Student: A methionine on one of the target's helices touches several hydrophobic side chains of this 69-residue minibinder. The target is a phage ABA sandwich domain-containing protein from Paenibacillaceae.

Its sequence is: MSFEKKFTLNVDSAKKVVSWRVSDDLSVEDSKKAKDMILNAVSKFNNGEVNLLIDNRGMMVNGKPIVFKPEVNEIWEQTQKEIFPKLAKCAVLCCSVIMKMQMDRIARSSGISEVQKSFWNDDPQVMKKEAYDFLGITSNALVDSVTV

The binder starts as: MSKYVKRVEKTIEKALKGEYKNNQETFDEFSKILRELTEDDDIDEEDEYDQVAEMDKLIKKFAKYIKKQ

Co-folded model of the target and the binder:
Amino acid sequence: MSFEKKFTLNVDSAKKVVSWRVSDDLSVEDSKKAKDMILNAVSKFNNGEVNLLIDNRGMMVNGKPIVFKPEVNEIWEQTQKEIFPKLAKCAVLCCSVIMKMQMDRIARSSGISEVQKSFWNDDPQVMKKEAYDFLGITSNALVDSVTV
Amino acid sequence: MSKYVKRVEKTIEKALKGEYKNNQETFDEFSKILRELTEDDDIDEEDEYDQVAEMDKLIKKFAKYIKKQ
């Protein structure tokens, strides 16, 4: 599967939201490429200005949650540390409770747990609404485009 | 049942008996077990996915229980 099918990023300059979707397992190389795209996208905003909406609801293979390898998680931890000065709020839509647990640990390790919230619910529309309420938005071009 | 899935069950039992300081400490133990599973070279990729799915099922049930408290 090509990187472009695994990782999609969107910038909503008007609402000051950077959003991305992860749809498959990511290699170390995939994760480095995603990091570069994320850093470039958030660099356009002033400190404390950008909201993040991260859509990991599709990180499943054959109904089983994908768990990143430790070396991949290290790249994501570093990415979160580097983008922290730019963040206002960050919402993560999780595919599983294991992912929510892992994302919560990464947020603590990277020092962004004060502004980041991870969402998981058996009903994906409930977790989307909760994330939108947390960010103060009612729509997002990338997250709303997912057919369930 | 794998030793990792059994450890998740045991961790849940300890949490329900009040042996952990708070829920974050319980979830830290789940995270440790998950890390050890993903680092275990004796476990192939398909078996890893199966064990993660089983751990997810158990942890999900526990998470719903404590949310109702």

How do the two meet?

Tutor: That residue is target Met101, part of a hydrophobic patch with Val97 and Ile98. The binder's second and third helices cover the patch and reach the neighbouring loops. All structures and binding outcomes here are computed predictions, and experiments might show something different.

Student: What does p.Ile59Ala do in the binder's third helix?

Tutor: Predicted binding is reduced. Binder Ile59 rests against target Val97, Ile98 and Met101, whereas alanine no longer reaches Ile98. Binder Leu34 gains a contact with target Gln102, but that apparently does not make up for thinner coverage of the patch.

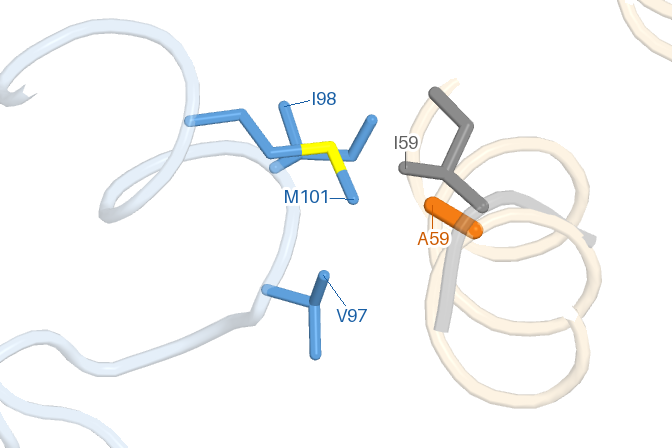
Binder p.Ile59Ala beside target Val97, Ile98 and Met101, with the old side chain gray, the new one orange and target residues blue. In every panel, a dashed line is a polar contact in that particular model; only those that persist from model to model count as bonds in the text.

Student: What about p.Phe30Leu with p.Thr38Gly, in the second helix?

Tutor: This variant is a poorer predicted binder. Binder Leu30 still touches target Met101, but glycine gives up the threonine's contact with target Val67. Binder Leu34, Glu39 and Tyr49 also lose target Val67, Pro70 and Val61, respectively. Glycine may loosen the helix, though the pair does not separate the two effects.

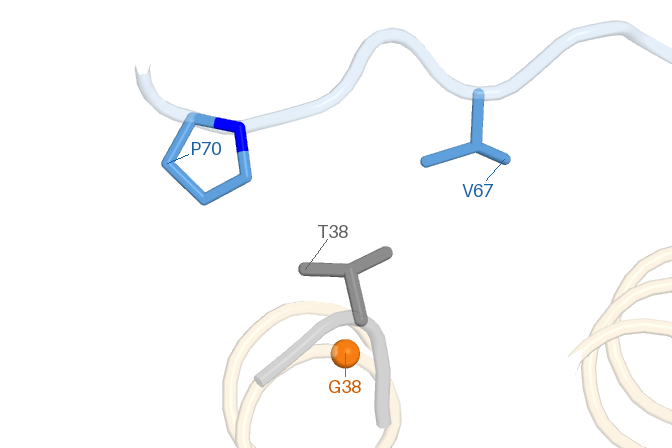
Binder p.Thr38Gly with target Val67 and Pro70.

Student: And p.Glu39Leu, p.Ile59Gln and p.Lys60Leu together?

Tutor: They come out far behind in the prediction, with no reliable placement of the binder. The original residues meet target Pro70, the hydrophobic patch and Trp120, respectively. A polar glutamine on that patch is one plausible cost.

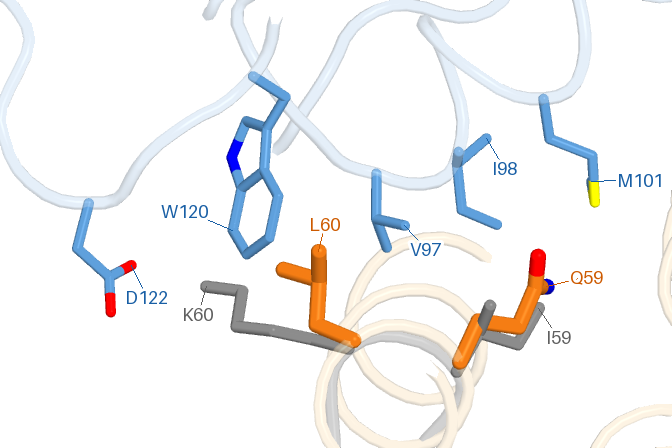
Binder p.Ile59Gln and p.Lys60Leu, overlaid on the earlier pose, with target Val97, Ile98, Met101 and Trp120.

Student: How does p.Tyr49Asn fare with p.Val52Leu?

Tutor: The variant is expected to be a much weaker binder. On the third helix, binder Tyr49 lies against target Val61 and Ile66, and binder Val52 against target Val67 and Ile98. Asparagine offers less hydrophobic surface and leucine may crowd its neighbours, but the new arrangement is too uncertain to confirm either idea.

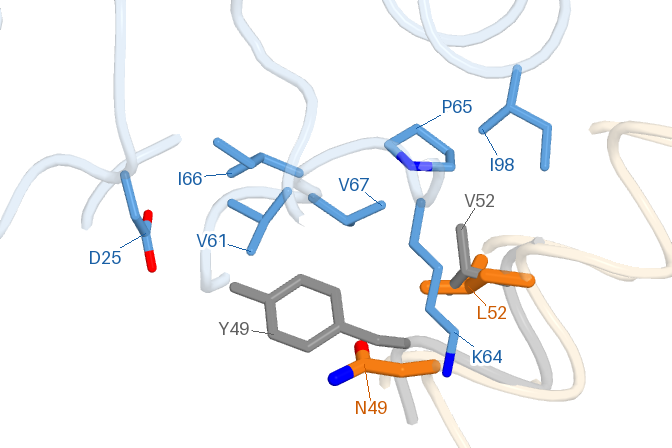
Binder p.Tyr49Asn and p.Val52Leu near target Val61, Ile66, Val67 and Ile98.

Student: What happens with p.Phe30Ile, p.Leu34Lys and p.Lys64Arg?

Tutor: Predicted binding is sharply reduced, and no dependable complex emerges. Binder Leu34 sits among target Val67, Ile98 and Met101, where lysine would probably bury a charge. The other mutations could disturb binder Phe30 on target Met101, or the salt bridge from binder Lys64 to target Asp122.

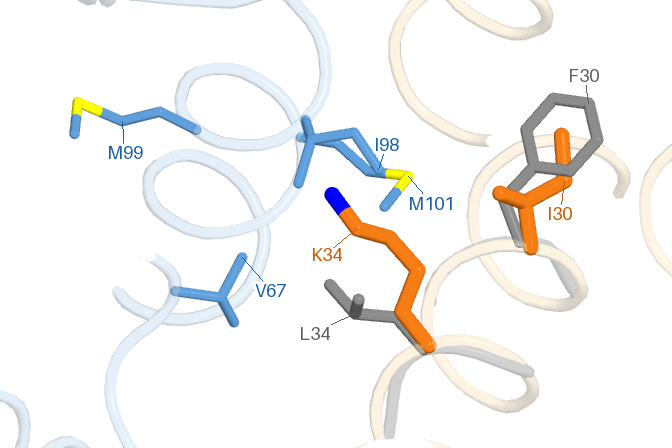
Binder p.Leu34Lys and p.Phe30Ile, overlaid on the earlier pose, with target Val67, Ile98 and Met101.

Student: What about p.Tyr49Leu with p.Asp56Glu?

Tutor: This is a better predicted binder, and it replaces the starting design as the running best. Binder Glu56 keeps the aspartate's hydrogen bonds to the backbone of target Val97 and Ile98, and its longer side chain adds packing against target Ser96 and Val97. Binder Leu49 holds target Val61 but releases Ile66, while binder Ile59 loses target Met101. Either mutation could account for the gain.

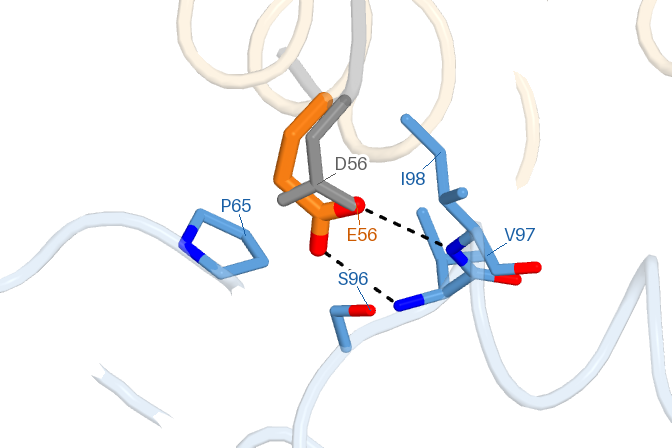
Binder p.Asp56Glu with target Pro65, Ser96, Val97 and Ile98.

Student: From there, what do p.Arg35Tyr and p.Glu56Phe do?

Tutor: They leave a far poorer predicted binder, whose position is uncertain. Replacing binder Arg35, on the second helix, removes a positive charge near target Arg105, which seems harmless. Phenylalanine, however, cannot accept the backbone hydrogen bonds that binder Glu56 makes, and that is the likelier problem.

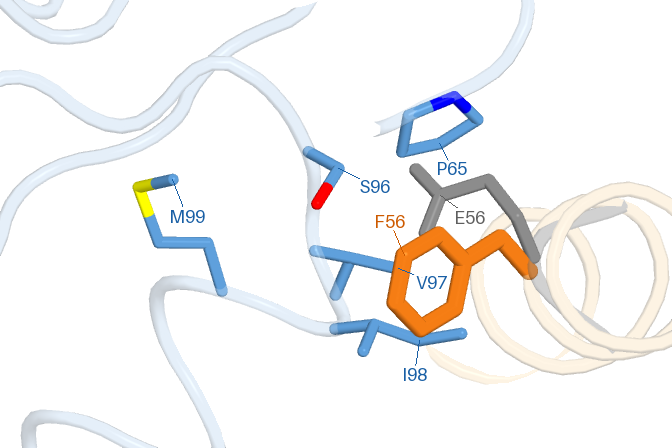
Binder p.Glu56Phe, overlaid on the earlier pose, with target Pro65, Ser96, Val97 and Ile98.

Student: And p.Ser31Asn, p.Ile59Thr and p.Lys60Ile?

Tutor: The variant falls far behind in the prediction and lacks a trustworthy pose. Binder Ser31 only grazes the target, but binder Ile59 covers target Val97 and Ile98, and binder Lys60 lies on target Trp120 while pairing with Asp122. Reduced hydrophobic cover and a lost charge may both contribute.

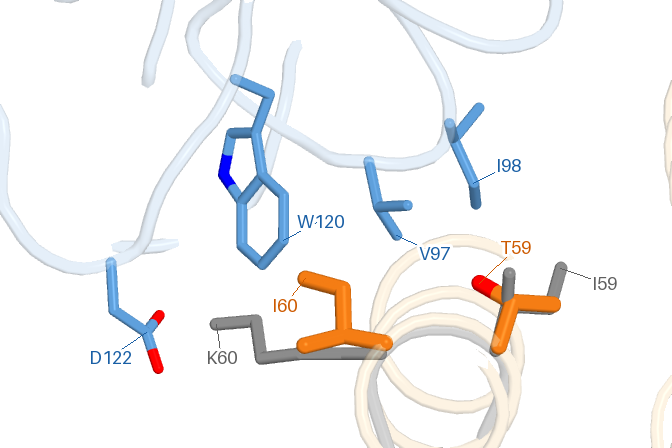
Binder p.Lys60Ile and p.Ile59Thr, overlaid on the earlier pose, with target Val97, Ile98, Trp120 and Asp122.

Student: How about p.Phe27Tyr with p.Leu49Tyr?

Tutor: Predicted binding is greatly reduced, with the new contacts unresolved. Binder Phe27, on the second helix, touches target Met101, where an added hydroxyl might lack a partner. Tyrosine also puts more bulk than binder Leu49 beside target Val61, so the cause is ambiguous.

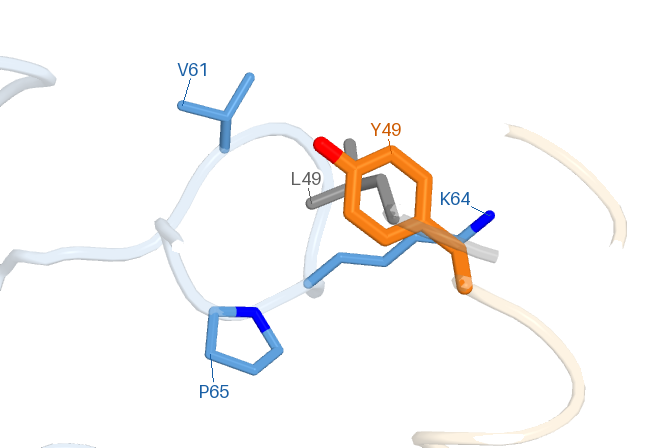
Binder p.Leu49Tyr with target Val61, Lys64 and Pro65.

Student: What comes of p.Ser31Ala, p.Leu34Met and p.Ala53Val?

Tutor: A much weaker binder is expected, with no clear docking position. Binder Ala53 sits against target Lys64, where branched valine may not fit. Methionine also reshapes binder Leu34's contact with target Ile98, and binder Ser31 loses its hydroxyl near target Arg105. None can be singled out.

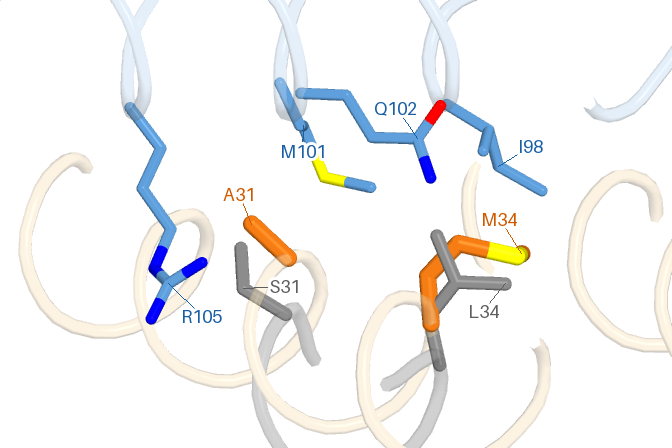
Binder p.Leu34Met and p.Ser31Ala with target Ile98, Met101, Gln102 and Arg105.

Student: What does p.Glu56Asp do alone?

Tutor: Predicted binding is essentially unchanged, so the running best keeps Glu56. Aspartate loses the packing against target Ser96 and Val97 but retains both backbone hydrogen bonds, while binder Leu34 and Thr38 pick up target Met101 and Pro70. This suggests that the carboxylate matters more than its reach, and that the earlier gain owes more to p.Tyr49Leu.

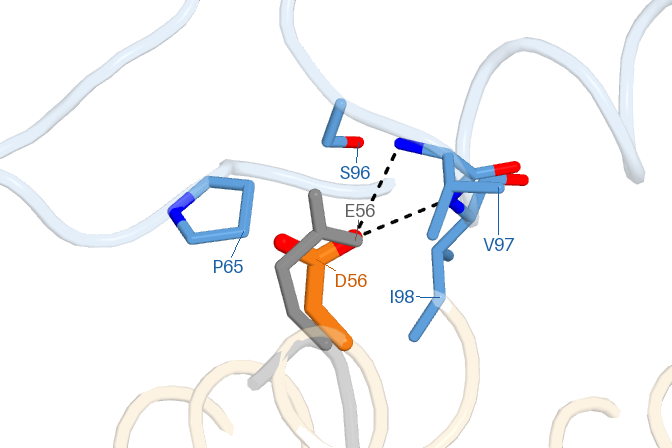
Binder p.Glu56Asp with target Pro65, Ser96, Val97 and Ile98.

Student: And p.Glu56Met?

Tutor: It is a far poorer predicted binder and cannot be placed with confidence. Methionine is about as long as glutamate but has no carboxylate. Target Val97 and Ile98 begin a helix, where exposed backbone NH groups typically welcome an acidic partner, so losing those hydrogen bonds probably explains the drop.

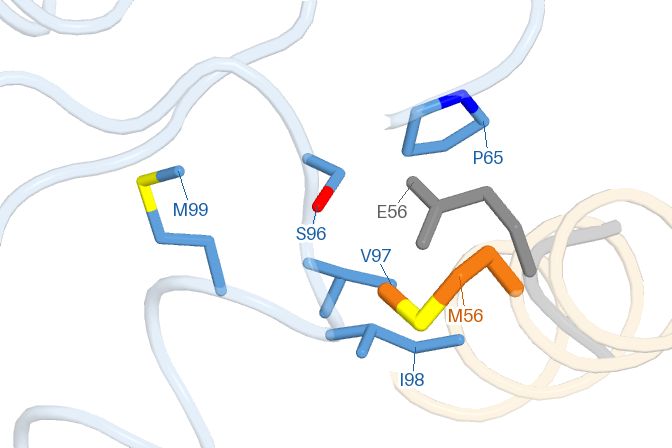
Binder p.Glu56Met, overlaid on the earlier pose, with target Pro65, Ser96, Val97 and Ile98.

Student: What about p.Glu45Met with p.Glu56Ser?

Tutor: The pair lands far behind in the prediction, without a settled pose. Binder Glu45, on the third helix, has no lasting target contact, which points toward binder position 56. Serine can form hydrogen bonds, but it is uncharged and probably too short to replace glutamate.

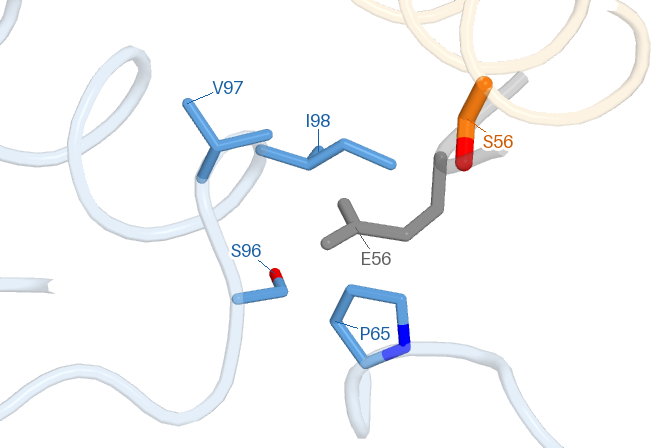
Binder p.Glu56Ser with target Pro65, Ser96, Val97 and Ile98.

Student: How do p.Phe27Val and p.Leu34Glu fare?

Tutor: Predicted binding is heavily reduced, and the geometry is unreliable. Binder Phe27 and Leu34 cover target Met101 and Ile98, respectively. Valine shrinks one side chain while glutamate brings charge to a hydrophobic surface, and either could be costly.

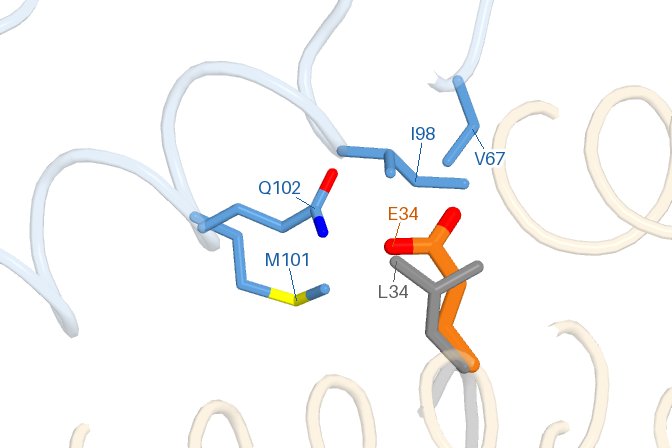
Binder p.Leu34Glu, overlaid on the earlier pose, with target Val67, Ile98, Met101 and Gln102.

Student: And p.Arg35Met, p.Glu46Asp and p.Leu49Tyr?

Tutor: This variant is expected to be a weaker binder. Neither Met35 nor Asp46 of the binder touches the target consistently. Binder Leu49's packing against target Val61 gives way to a tyrosine that merely brushes that loop. That may be the cost, even though binder Ile59 regains target Met101.

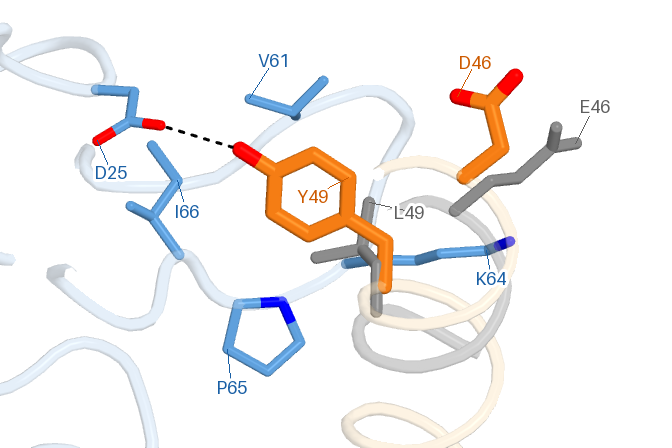
Binder p.Leu49Tyr and p.Glu46Asp with target Asp25, Val61, Lys64, Pro65 and Ile66.

Student: What does p.Phe30Leu do alone?

Tutor: Predicted binding is improved, and the mutation joins the running best. Both side chains touch target Met101, and binder Lys64 gains a contact with target Trp120, so the contacts give no clear local explanation. The result suggests that p.Thr38Gly is the liability in the earlier pair, although the background differs.

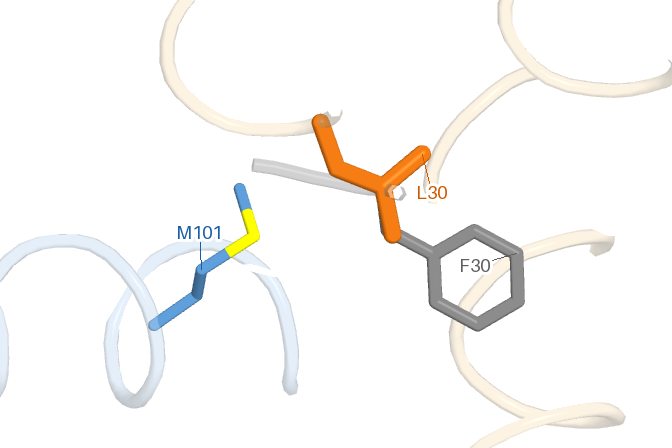
Binder p.Phe30Leu with target Met101.

Student: What happens with p.Ser31Asp, p.Leu34Ile and p.Arg35Met?

Tutor: The variant comes out ahead in the prediction, and all three are carried forward. Where serine hardly reaches the target, binder Asp31 forms a salt bridge with target Arg105 and a hydrogen bond to Gln102. Binder Met35 only skims those residues, but replaces a positive charge near them. Binder Ile34 meets target Ile98 instead of Val67 and Gln102, and binder Glu48 loses its salt bridge to target Lys69. Better charge matching is a plausible reason, though no mutation is isolated.

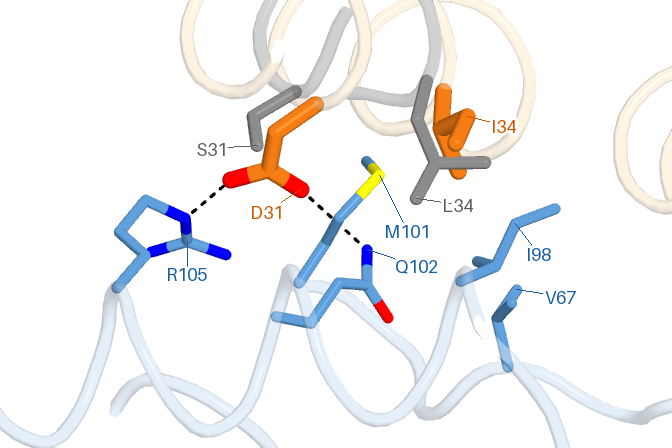
Binder p.Leu34Ile and p.Ser31Asp with target Val67, Ile98, Gln102 and Arg105.

Student: How about p.Leu30Phe with p.Leu49Tyr?

Tutor: That makes a poorer predicted binder. Binder Phe30 still meets target Met101, binder Tyr49 adds target Ile66 to Val61 and Lys64, and binder Glu48 regains its salt bridge. These extra contacts do not explain the decline, but it agrees with the earlier signs favoring leucine at both positions.

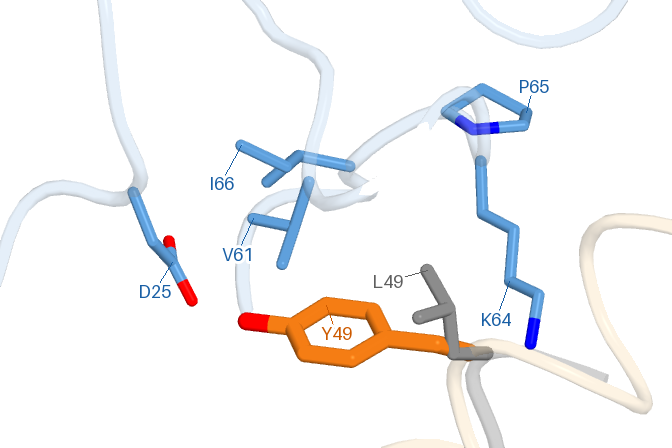
Binder p.Leu49Tyr with target Val61, Lys64 and Ile66.

Student: And p.Glu56Arg, p.Lys64Asp and p.Lys67Phe?

Tutor: Predicted binding is drastically reduced, with no credible pose. Arginine cannot accept binder Glu56's hydrogen bonds, and aspartate in place of binder Lys64 would face its former partner, target Asp122, with a like charge. Binder Lys67 has no stable contact, so the charge reversals are the likelier causes.

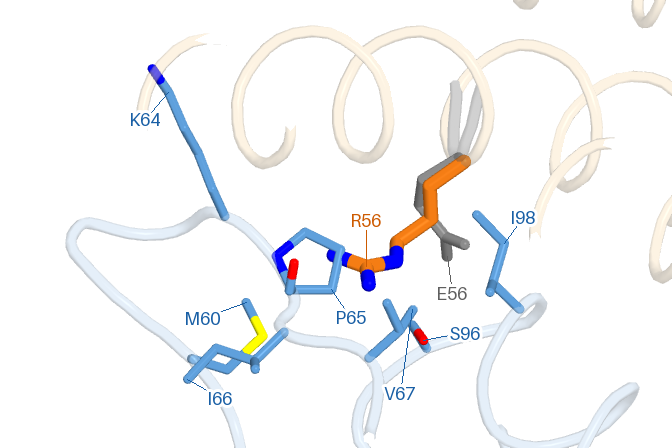
Binder p.Glu56Arg, overlaid on the earlier pose, with target Pro65, Val67, Ser96 and Ile98.

Student: Which design is best overall?

Tutor: The one carrying p.Phe30Leu, p.Ser31Asp, p.Leu34Ile, p.Arg35Met, p.Tyr49Leu and p.Asp56Glu. It is a far better predicted binder than the start, with a confidently modelled interface.

Its sequence is: MSKYVKRVEKTIEKALKGEYKNNQETFDELDKIIMELTEDDDIDEEDELDQVAEMEKLIKKFAKYIKKQ

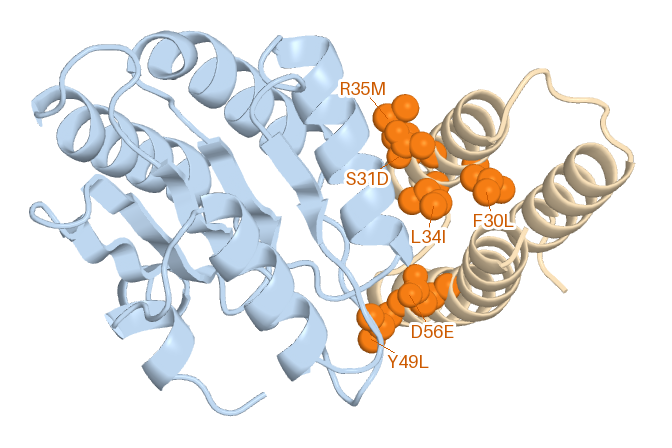
The whole final complex, with the target pale blue, the binder pale orange and side chains that differ from the start as orange spheres.

Student: So what does this target want from a binder?

Tutor: The predictions most clearly favor a carboxylate at binder position 56, either glutamate or aspartate, facing the backbone of target Val97 and Ile98. Around it they favor hydrophobic cover: binder Phe27 and Leu30 on target Met101, binder Ile34 and Ile59 on target Ile98, and binder Leu49, Val52 and Ala53 along the target loop from Val61 to Val67.

At the rim, the favored design matches charges. Binder Asp28, Asp31 and Asp50 pair with target Arg108, Arg105 and Lys64, respectively, while binder Lys60 and Lys64 lie on target Trp120 and pair with Asp122.

Single mutations in the binder argue against removing the carboxylate at 56, shrinking Ile59 to alanine or keeping phenylalanine at 30. With less certainty, because the evidence comes from combined mutations, the predictions also disfavor a charge at 34, a polar residue at 59, glycine at 38, tyrosine at 49 and loss of the lysines facing target Asp122.